# Designing a Nanobody Against an Acyl Carrier Protein

How does a binder cover exposed hydrophobic side chains while accommodating the charges around them? That is the problem on this largely helical face of an acyl carrier protein from Paludisphaera, where leucines, valines and a methionine lie among acidic residues and arginines.

Target sequence: MIQSKTAANDFDGAMSAVSELIRTVSEKARTKVITPGTLLLEDLALDSLDMVRVVMLIEDRYGVSLDLDVVAEMKSVDDVARSLVQQSRSAA

Starting nanobody (VHH): EVQLVESGGGLVQAGGSLRLSCAASGSPISLYDTGWYRQAPGKQRVVVASINTNGRIYYSNSVKGRFTISRDNAKNTVYLQMNSLKPEDTAVYYCWLQYSEDDFYWGQGTQVTVSS

Here is the predicted structure of the unmutated complex.
């Protein structure tokens, strides 16, 4: 069974994966409650490097390609999770 | 232990060019996502360019068409060619490598100062 790609095929799995990686790259985010509506900059204070690190870790773990130009326009955690779901289904 | 040594920074006039180098030791760079970020005093870190392990390249909009990231796996070195430099490019530039959540490395940085 394909492990990482299958786990990211639905929104709940993608939200869990994205939240885990955000807490890994950002110490400030480690203790925060993260929900789909949580704002990347305003709530989590993620800077450009934090976001690129998260996206690249997602790409490596799940074998997907997220468009970093599109990621730069994202505002909330669910924007990232939806992109992961979409790209996981497209790569399958 | 993975170590990164950056070089190539300096003072240059607007419109000029610089080439930054990031020599890695301790592990092959081909295993890593890599890139360059910059930080000016009092500002947040901004990624300017990156290469993932599959060779996919990203540039921030502020540097597209002016900067070129590349790597030479045989020399274990990452490069940033910076052309058409602007005063707004003034910052300390850092290269970085990332393999996993626990394997993130960066260098000490190299200062780039662009005079008007």
């Amino acid at each position: 069974m394909i492990q990482s790609k299958t786990a990211a095929n639905d929104f709940d799995g993608a939200m869990s994966a994205v939240s885990e990686l955000i807490r890994t790259v950002s110490e400030k985010a480690r203790t925060k409650v993260i929900t789909p509506g949580t704002l990347l900059l305003e709530d989590l204070a993620l800077d450009s490097l934090d976001m690129v690190r998260v996206v690249m870790l997602i790409e490596d773990r799940y074998g997907v390609s997220l468009d970093l130009d599109v990621v730069a326009e994202m505002k909330s955690v669910d924007d990232v999770a939806r992109s992961l779901v979409q790209q996981s289904r497209s790569a399958a | 232990e993975v170590q990164l040594v950056e070089s190539g920074g300096g003072l240059v006039q607007a419109g000029g060019s610089l080439r930054l180098s990031c020599a890695a030791s301790g592990s092959p760079i081909s295993l890593y996502d890599t890139g360059w970020y910059r930080q000016a005093p009092g500002k947040q870190r901004v990624v300017v360019a990156s290469i993932n392990t599959n060779g996919r390249i990203y540039y921030s909009n502020s540097v597209k068409g002016r900067f070129t990231i590349s790597r030479d796996n045989a020399k274990n070195t990452v490069y940033l060619q910076m052309n058409s430099l602007k005063p707004e490019d003034t910052a300390v530039y850092y290269c970085w490598l990332q393999y996993s959540e626990d394997d993130f490395y960066w260098g000490q940085g190299t200062q780039v100062t662009v005079s008007s």

All structures and effects on binding described here are computed predictions, not laboratory measurements. Numbering runs sequentially along each chain rather than following an antibody scheme. Each variant mutates the nanobody and is compared with the template, the best design so far.

## 1. Gln98Gly

In the binder's CDR3 loop, Gln98 hydrogen-bonds to the side chain and backbone of target Arg53 and rests against Arg53 and Leu57. What happens without its side chain?

The variant ranks far worse, with no reliable placement on the target. Glycine probably leaves a gap that nothing in this template compensates for.

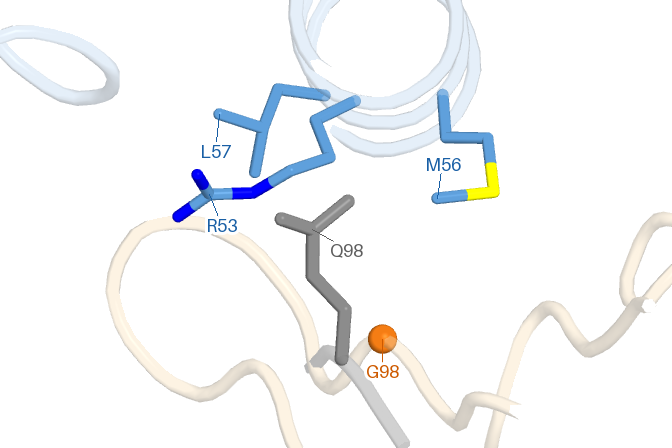
Gln98Gly beside target Arg53, Met56 and Leu57, with the old side chain gray, the new one orange and target residues blue. Only one of the repeated predictions is pictured each time, with dashes for its possible hydrogen bonds; the discussion ignores those that don't recur across predictions.

## 2. Arg56Tyr/Phe104Gln

Arg56 in CDR2 forms a salt bridge with target Glu59 and hydrogen-bonds to Ser65 and the Leu66 backbone. Phe104 in CDR3 covers target Leu49 and Arg53. How do tyrosine and glutamine compare?

They score far below the template, and the complex is uncertain. Losing the charge pair, the aromatic cover or both could be responsible.

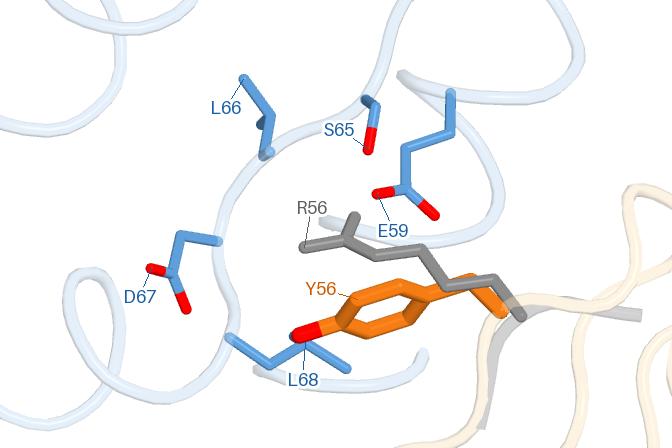
Arg56Tyr overlaid on the template's pose, near target Glu59, Ser65 and Leu66.

## 3. Ser50Phe/Trp96Ile/Glu101Leu

Ser50 in CDR2 touches target Met56. In CDR3, Trp96 spans target Leu49, Val52 and Met56, while Glu101 meets target Leu21 and Thr24, pairs with Arg61 and lies near the like-charged Glu20. What do three hydrophobic replacements do?

The modelled interface deteriorates sharply, leaving no dependable pose. Isoleucine may be too small to replace tryptophan, though no mutation is isolated here.

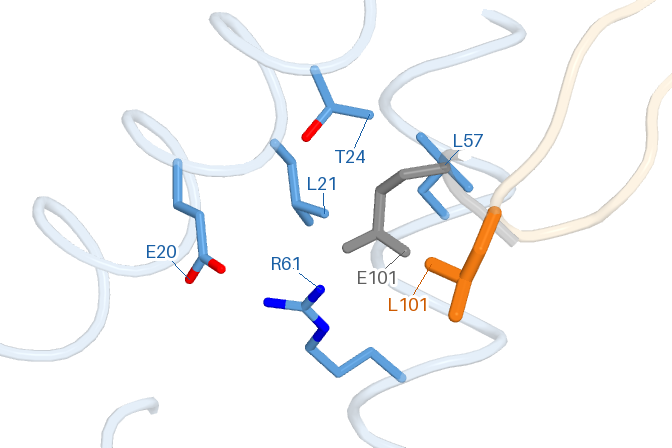
Glu101Leu with target Glu20, Leu21, Thr24 and Arg61.

## 4. Ser50Arg/Ile51Leu

Binder Ser50 lies against target Met56, which its CDR2 neighbor Ile51 only grazes. How does changing both turn out?

This variant ranks much worse. Arg50 forms a salt bridge with target Glu59 and touches Val52 and Leu68, while binder Leu51 makes no consistent contact. Binder Gln98 gains contact with target Met56 but loses its hydrogen bonds to Arg53, suggesting that the long arginine disturbs the fit nearby.

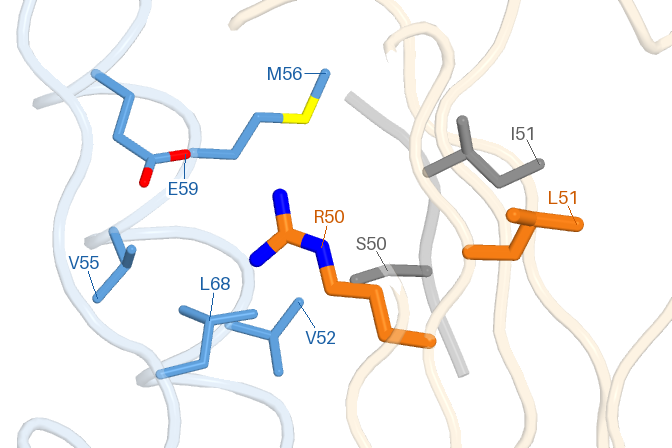
Ser50Arg/Ile51Leu with target Val52, Met56, Glu59 and Leu68.

## 5. Arg56Lys/Tyr58Asp/Tyr99Ser

Binder Arg56 engages target Glu59, Ser65 and Leu66, Tyr58 in CDR2 leans on target Leu68, and Tyr99 in CDR3 brushes target Leu57. What follows when all three change?

The design scores far below the template and has no trustworthy pose. Lysine keeps the charge but may not reproduce arginine's hydrogen bonds, and aspartate may be repelled by this acidic region.

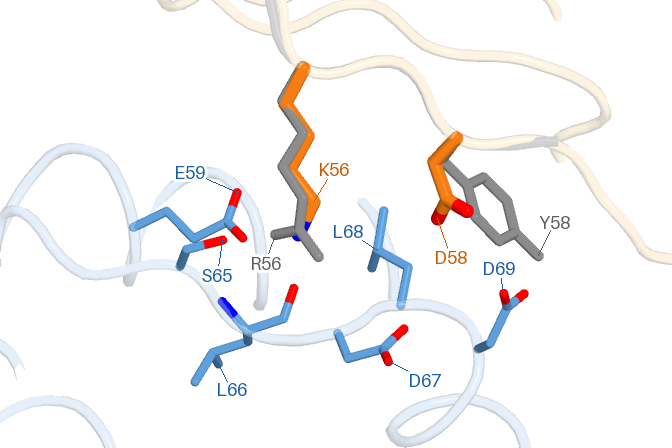
Arg56Lys/Tyr58Asp overlaid on the template's pose, near target Glu59, Leu68 and Asp69.

## 6. Asp33Arg

Asp33 in CDR1 touches target Met56 and sits near another negative charge, target Asp60. What does reversing its charge do?

The modelled interface deteriorates greatly. Arg33 does pair with target Asp60 and hydrogen-bond to the Met56 backbone, and binder Asn52 gains a hydrogen bond to target Glu59. However, binder Ser50 leaves target Met56, and binder Gln98 loses its hydrogen bonds to target Arg53. Accommodating arginine's bulk may cost more than the salt bridge returns.

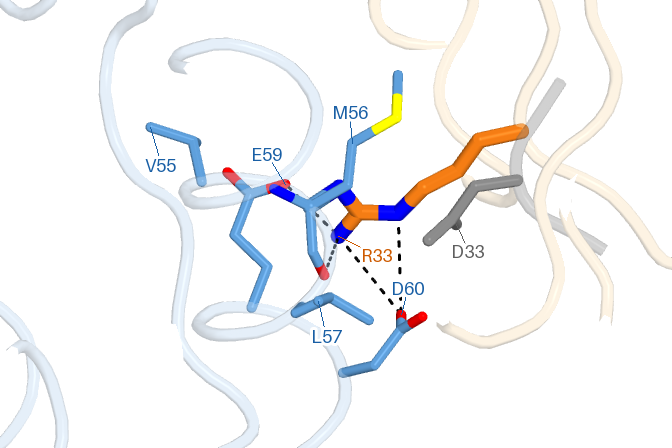
Asp33Arg with target Met56, Glu59 and Asp60.

## 7. Gln98Leu/Glu101Val/Phe104Leu

These CDR3 residues together contact target Leu21, Thr24, Leu49, Arg53, Leu57 and Arg61. How does the loop fare with aliphatic side chains at all three positions?

It ranks far worse, and no convincing complex emerges. The replacements offer no side-chain hydrogen bonds, charge or aromatic ring, but which loss matters is unresolved.

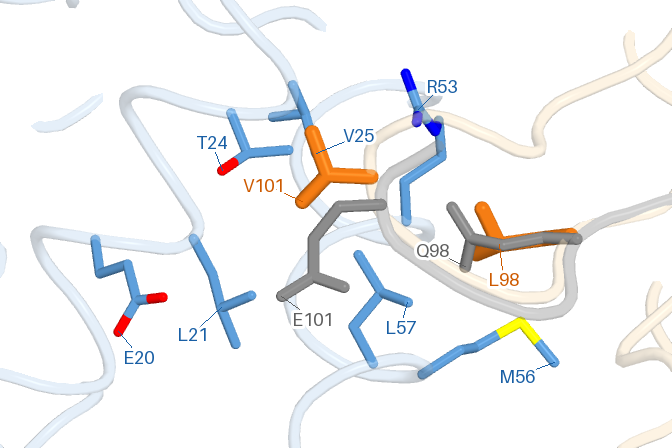
Gln98Leu/Glu101Val overlaid on the template's pose, near target Leu21, Thr24, Arg53 and Leu57.

## 8. Asp33His/Gln98Ala

Binder Asp33 lies by target Met56 and Asp60, and binder Gln98 holds target Arg53 and Leu57. What comes of histidine and alanine here?

The pair scores far below the template. His33 stays on target Met56 and hydrogen-bonds to Asp60, but Ala98 makes no lasting contact. Other losses include the salt bridge from binder Glu101 to target Arg61. Unfilled space at position 98 is a plausible cause, although histidine could contribute.

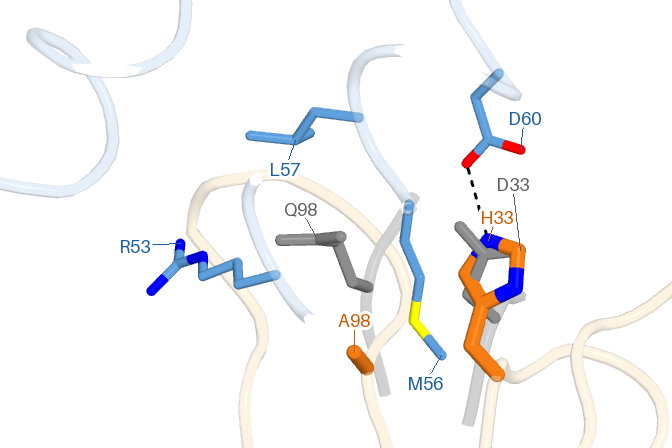
Asp33His/Gln98Ala with target Arg53, Met56, Leu57 and Asp60.

## 9. Asn52His/Ser100Gly/Phe104Ile

Asn52 in CDR2 skims target Met56 and Glu59, Ser100 in CDR3 just reaches target Leu57, and binder Phe104 covers target Leu49 and Arg53. Where does this combination rank?

It ranks much worse, without a credible pose. Removing the phenyl ring or loosening CDR3 with glycine might explain this, but there are no reliable contacts to check.

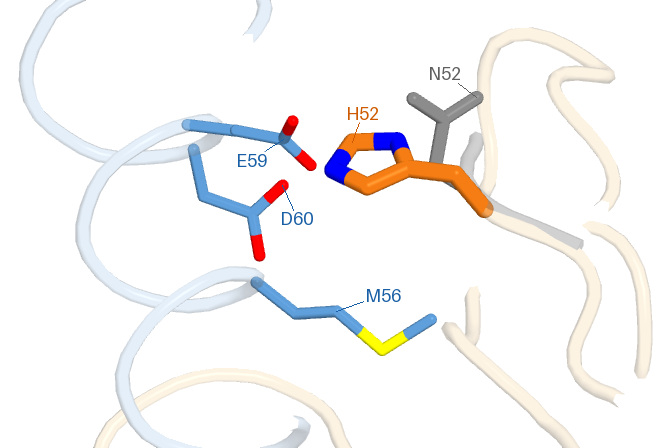
Asn52His with target Met56, Glu59 and Asp60.

## 10. Asp33Pro/Trp96Ile/Ser100Pro

Binder Asp33 touches target Met56, binder Trp96 covers target Leu49, Val52 and Met56, and binder Ser100 grazes target Leu57. What is the effect of two prolines and an isoleucine?

The modelled interface deteriorates severely, and the nanobody's placement becomes uncertain. Prolines restrict the backbone and could distort the loops. Trp96Ile is shared with variant 3, which makes it a suspect without proving the case.

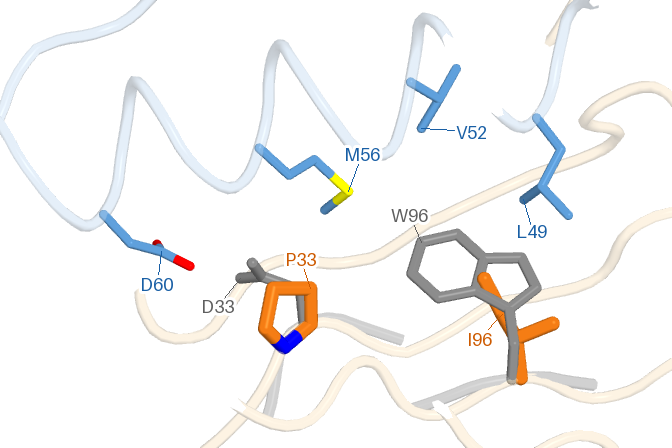
Asp33Pro/Trp96Ile overlaid on the template's pose, near target Leu49, Val52, Met56 and Asp60.

## 11. Phe104Leu

Binder Phe104 rests on target Leu49 and Arg53. What happens when leucine replaces it and nothing else changes?

The variant scores far below the template. Leu104 keeps target Arg53 but loses Leu49. Hydrophobicity alone appears insufficient, and the ring's reach probably lets it bridge both residues.

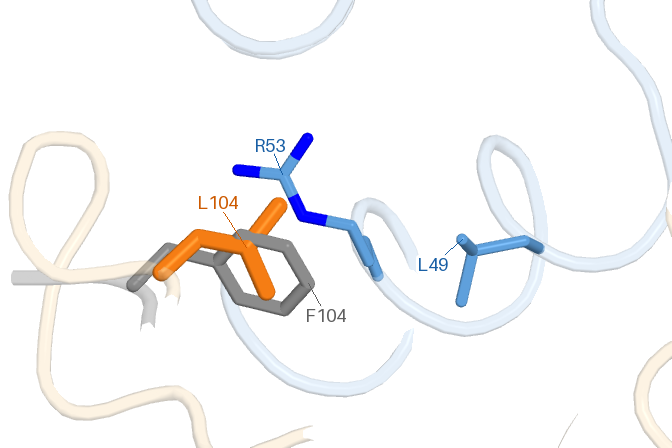
Phe104Leu with target Leu49 and Arg53.

## 12. Tyr58Asn/Phe104Leu

Binder Tyr58 contacts target Leu68. What if it becomes asparagine while leucine again replaces the ring over target Leu49 and Arg53?

The design ranks worse, though the drop is smaller than with Phe104Leu alone. Asn58 retains target Leu68, and Leu104 again touches only target Arg53. The nanobody shifts, with its framework Arg45 replacing Val47 as the backbone hydrogen-bond partner of target Ser48. This repositioning may partly offset the missing ring.

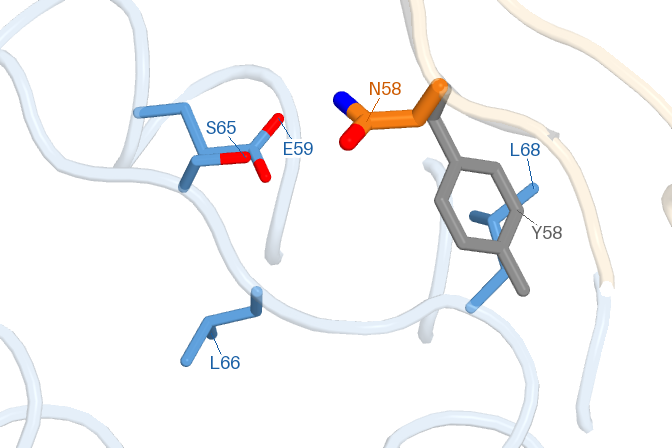
Tyr58Asn near target Glu59, Ser65, Leu66 and Leu68, with the template overlaid on the new pose.

## 13. Asp33Asn/Gln98Leu

Binder Asp33 touches target Met56 close to the like-charged Asp60, while binder Gln98 hydrogen-bonds to target Arg53 and touches Leu57. How do asparagine and leucine perform?

The modelled interface improves, and this variant becomes the template. Asn33 keeps target Met56 and hydrogen-bonds to Asp60, while Leu98 nestles against target Arg53, Met56 and Leu57. Relief of charge repulsion and broader nonpolar contact may both help. In this pairing, glutamine's hydrogen bonds are dispensable.

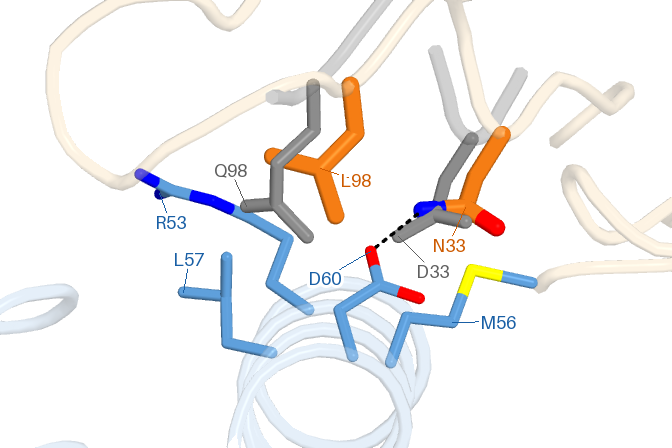
Asp33Asn/Gln98Leu with target Arg53, Met56, Leu57 and Asp60.

## 14. Asn52Trp

Binder Asn52 makes only glancing contact with target Met56 and Glu59. What does a much larger side chain do there?

It scores above the template and is carried forward. Trp52 spreads over target Val52, Val55, Met56 and Leu68. Covering this hydrophobic patch probably outweighs the accompanying losses, which include binder Asn33's contacts with target Met56 and Asp60.

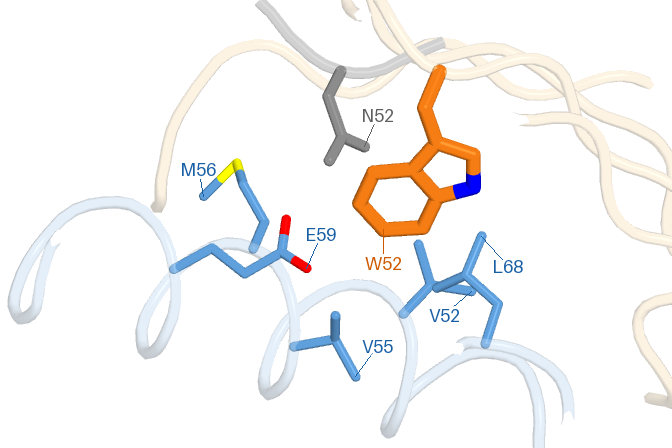
Asn52Trp with target Val52, Val55, Met56, Glu59 and Leu68.

## 15. Tyr58Gly/Leu98Gly/Glu101Trp

In the current template, Tyr58 touches target Leu68 and Ala72, Leu98 meets target Val52, Arg53 and Met56, and Glu101 only brushes target Thr24, Arg53, Met56 and Leu57. What results from removing two side chains and enlarging the third?

The variant ranks better, and all three mutations enter the template. The glycines make little contact, but Trp101 lies against target Thr24, Val25, Arg53 and Leu57 and uses its backbone to hydrogen-bond to Arg53. Binder Trp52 gives up target Val52 and Val55 while gaining a hydrogen bond to Glu59.

Trp101 may take over the Arg53 and Leu57 contacts once supplied by position 98, which would explain why glycine is tolerated here but not in variant 1. The individual contributions remain untested.

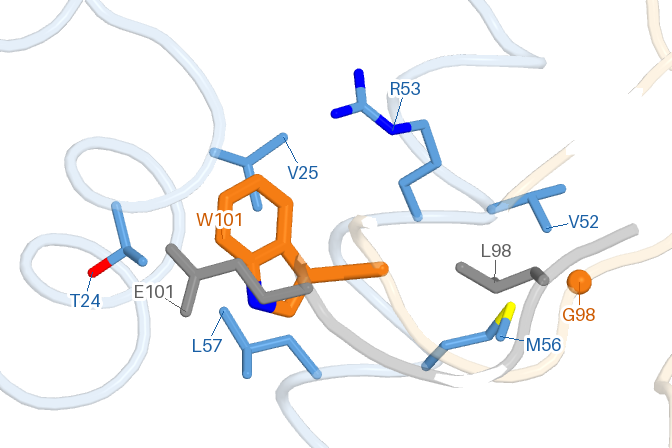
Leu98Gly/Glu101Trp with target Thr24, Val25, Arg53, Met56 and Leu57.

## 16. Arg56Leu/Gly58Arg

Binder Arg56 pairs with target Glu59, touches Ser65 and hydrogen-bonds to the Leu66 backbone, whereas binder Gly58 scarcely reaches target Leu68 and Asp69. What if the arginine moves two positions along?

The modelled interface deteriorates sharply. Arg58 forms a salt bridge with target Asp69, hydrogen-bonds to the Leu68 backbone and touches Leu68 and Ala72, but Leu56 merely grazes target Leu68. Binder Tyr59 and Asn61 also lose backbone hydrogen bonds to target Asp69 and Glu73, respectively. The new interactions apparently cannot replace the old network.

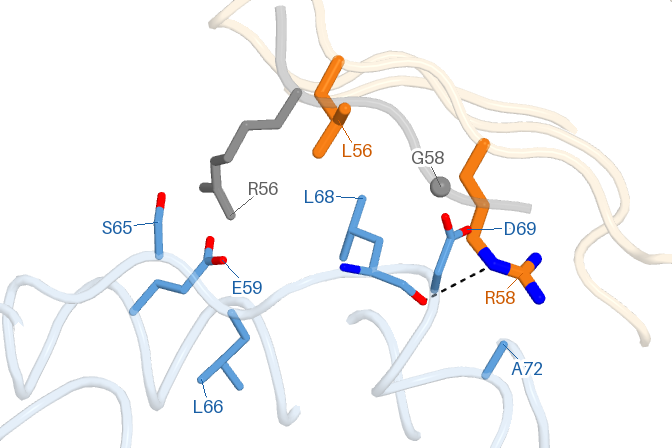
Arg56Leu/Gly58Arg with target Glu59, Ser65, Leu66, Leu68 and Asp69.

## 17. Trp52Tyr/Gly98Leu

Binder Trp52 contacts target Met56, Glu59 and Leu68, with a hydrogen bond to Glu59, while binder Gly98 hardly meets target Met56. How do a smaller aromatic and a restored leucine compare?

They score below the template, which stays unchanged. Leu98 regains target Val52, Arg53 and Met56, but Tyr52 keeps only target Leu68, and binder Phe104 loses target Met56. Reduced coverage from position 52 is a likely cause, although leucine may also crowd the altered CDR3.

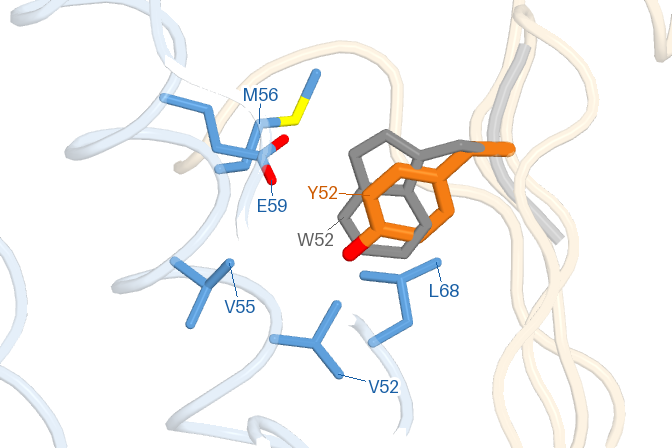
Trp52Tyr with target Val52, Met56, Glu59 and Leu68.

## What this target wants from a binder

The best design is variant 15, which ranks far better than the starting nanobody and carries Asp33Asn/Asn52Trp/Tyr58Gly/Gln98Gly/Glu101Trp. Its interface is predicted with confidence.

Final sequence: EVQLVESGGGLVQAGGSLRLSCAASGSPISLYNTGWYRQAPGKQRVVVASIWTNGRIGYSNSVKGRFTISRDNAKNTVYLQMNSLKPEDTAVYYCWLGYSWDDFYWGQGTQVTVSS

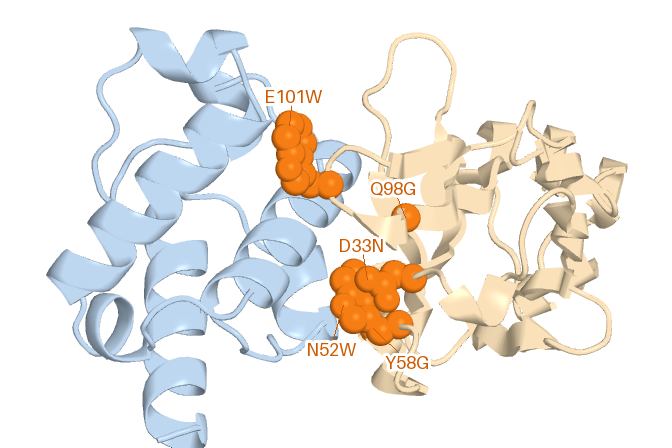
The final complex, with the target pale blue, the binder pale orange and side chains that differ from the start as orange spheres.

The predictions favor broad aromatic side chains over the target's hydrophobic surface. Binder Trp52 covers target Met56 and Leu68, binder Trp96 and Phe104 share target Leu49 and Val52, and binder Trp101 reaches target Thr24, Val25, Arg53 and Leu57. Single mutations support the choices at 52 and 104, while the evidence at 96 and 101 comes from combinations.

Around this center, the modelled complex matches positive side chains to acids: binder Arg45 with target Asp47 and Asp50, binder Arg56 with target Glu59, and binder Lys64 with target Asp69. Of these, only Arg56 is varied, always with other mutations, and each such variant ranks far worse. The unchanged framework residues Tyr37, Val47 and Trp106 add nonpolar cover for target Leu49.

The predictions disfavor shrinking the central aromatics, emptying binder position 98 without other cover for target Arg53 and Leu57, and adding arginine at binder positions 33, 50 or 58 in the settings tried. Each of those arginines makes a salt bridge in a design that ranks far worse, so a new contact has to be weighed against those lost along with it.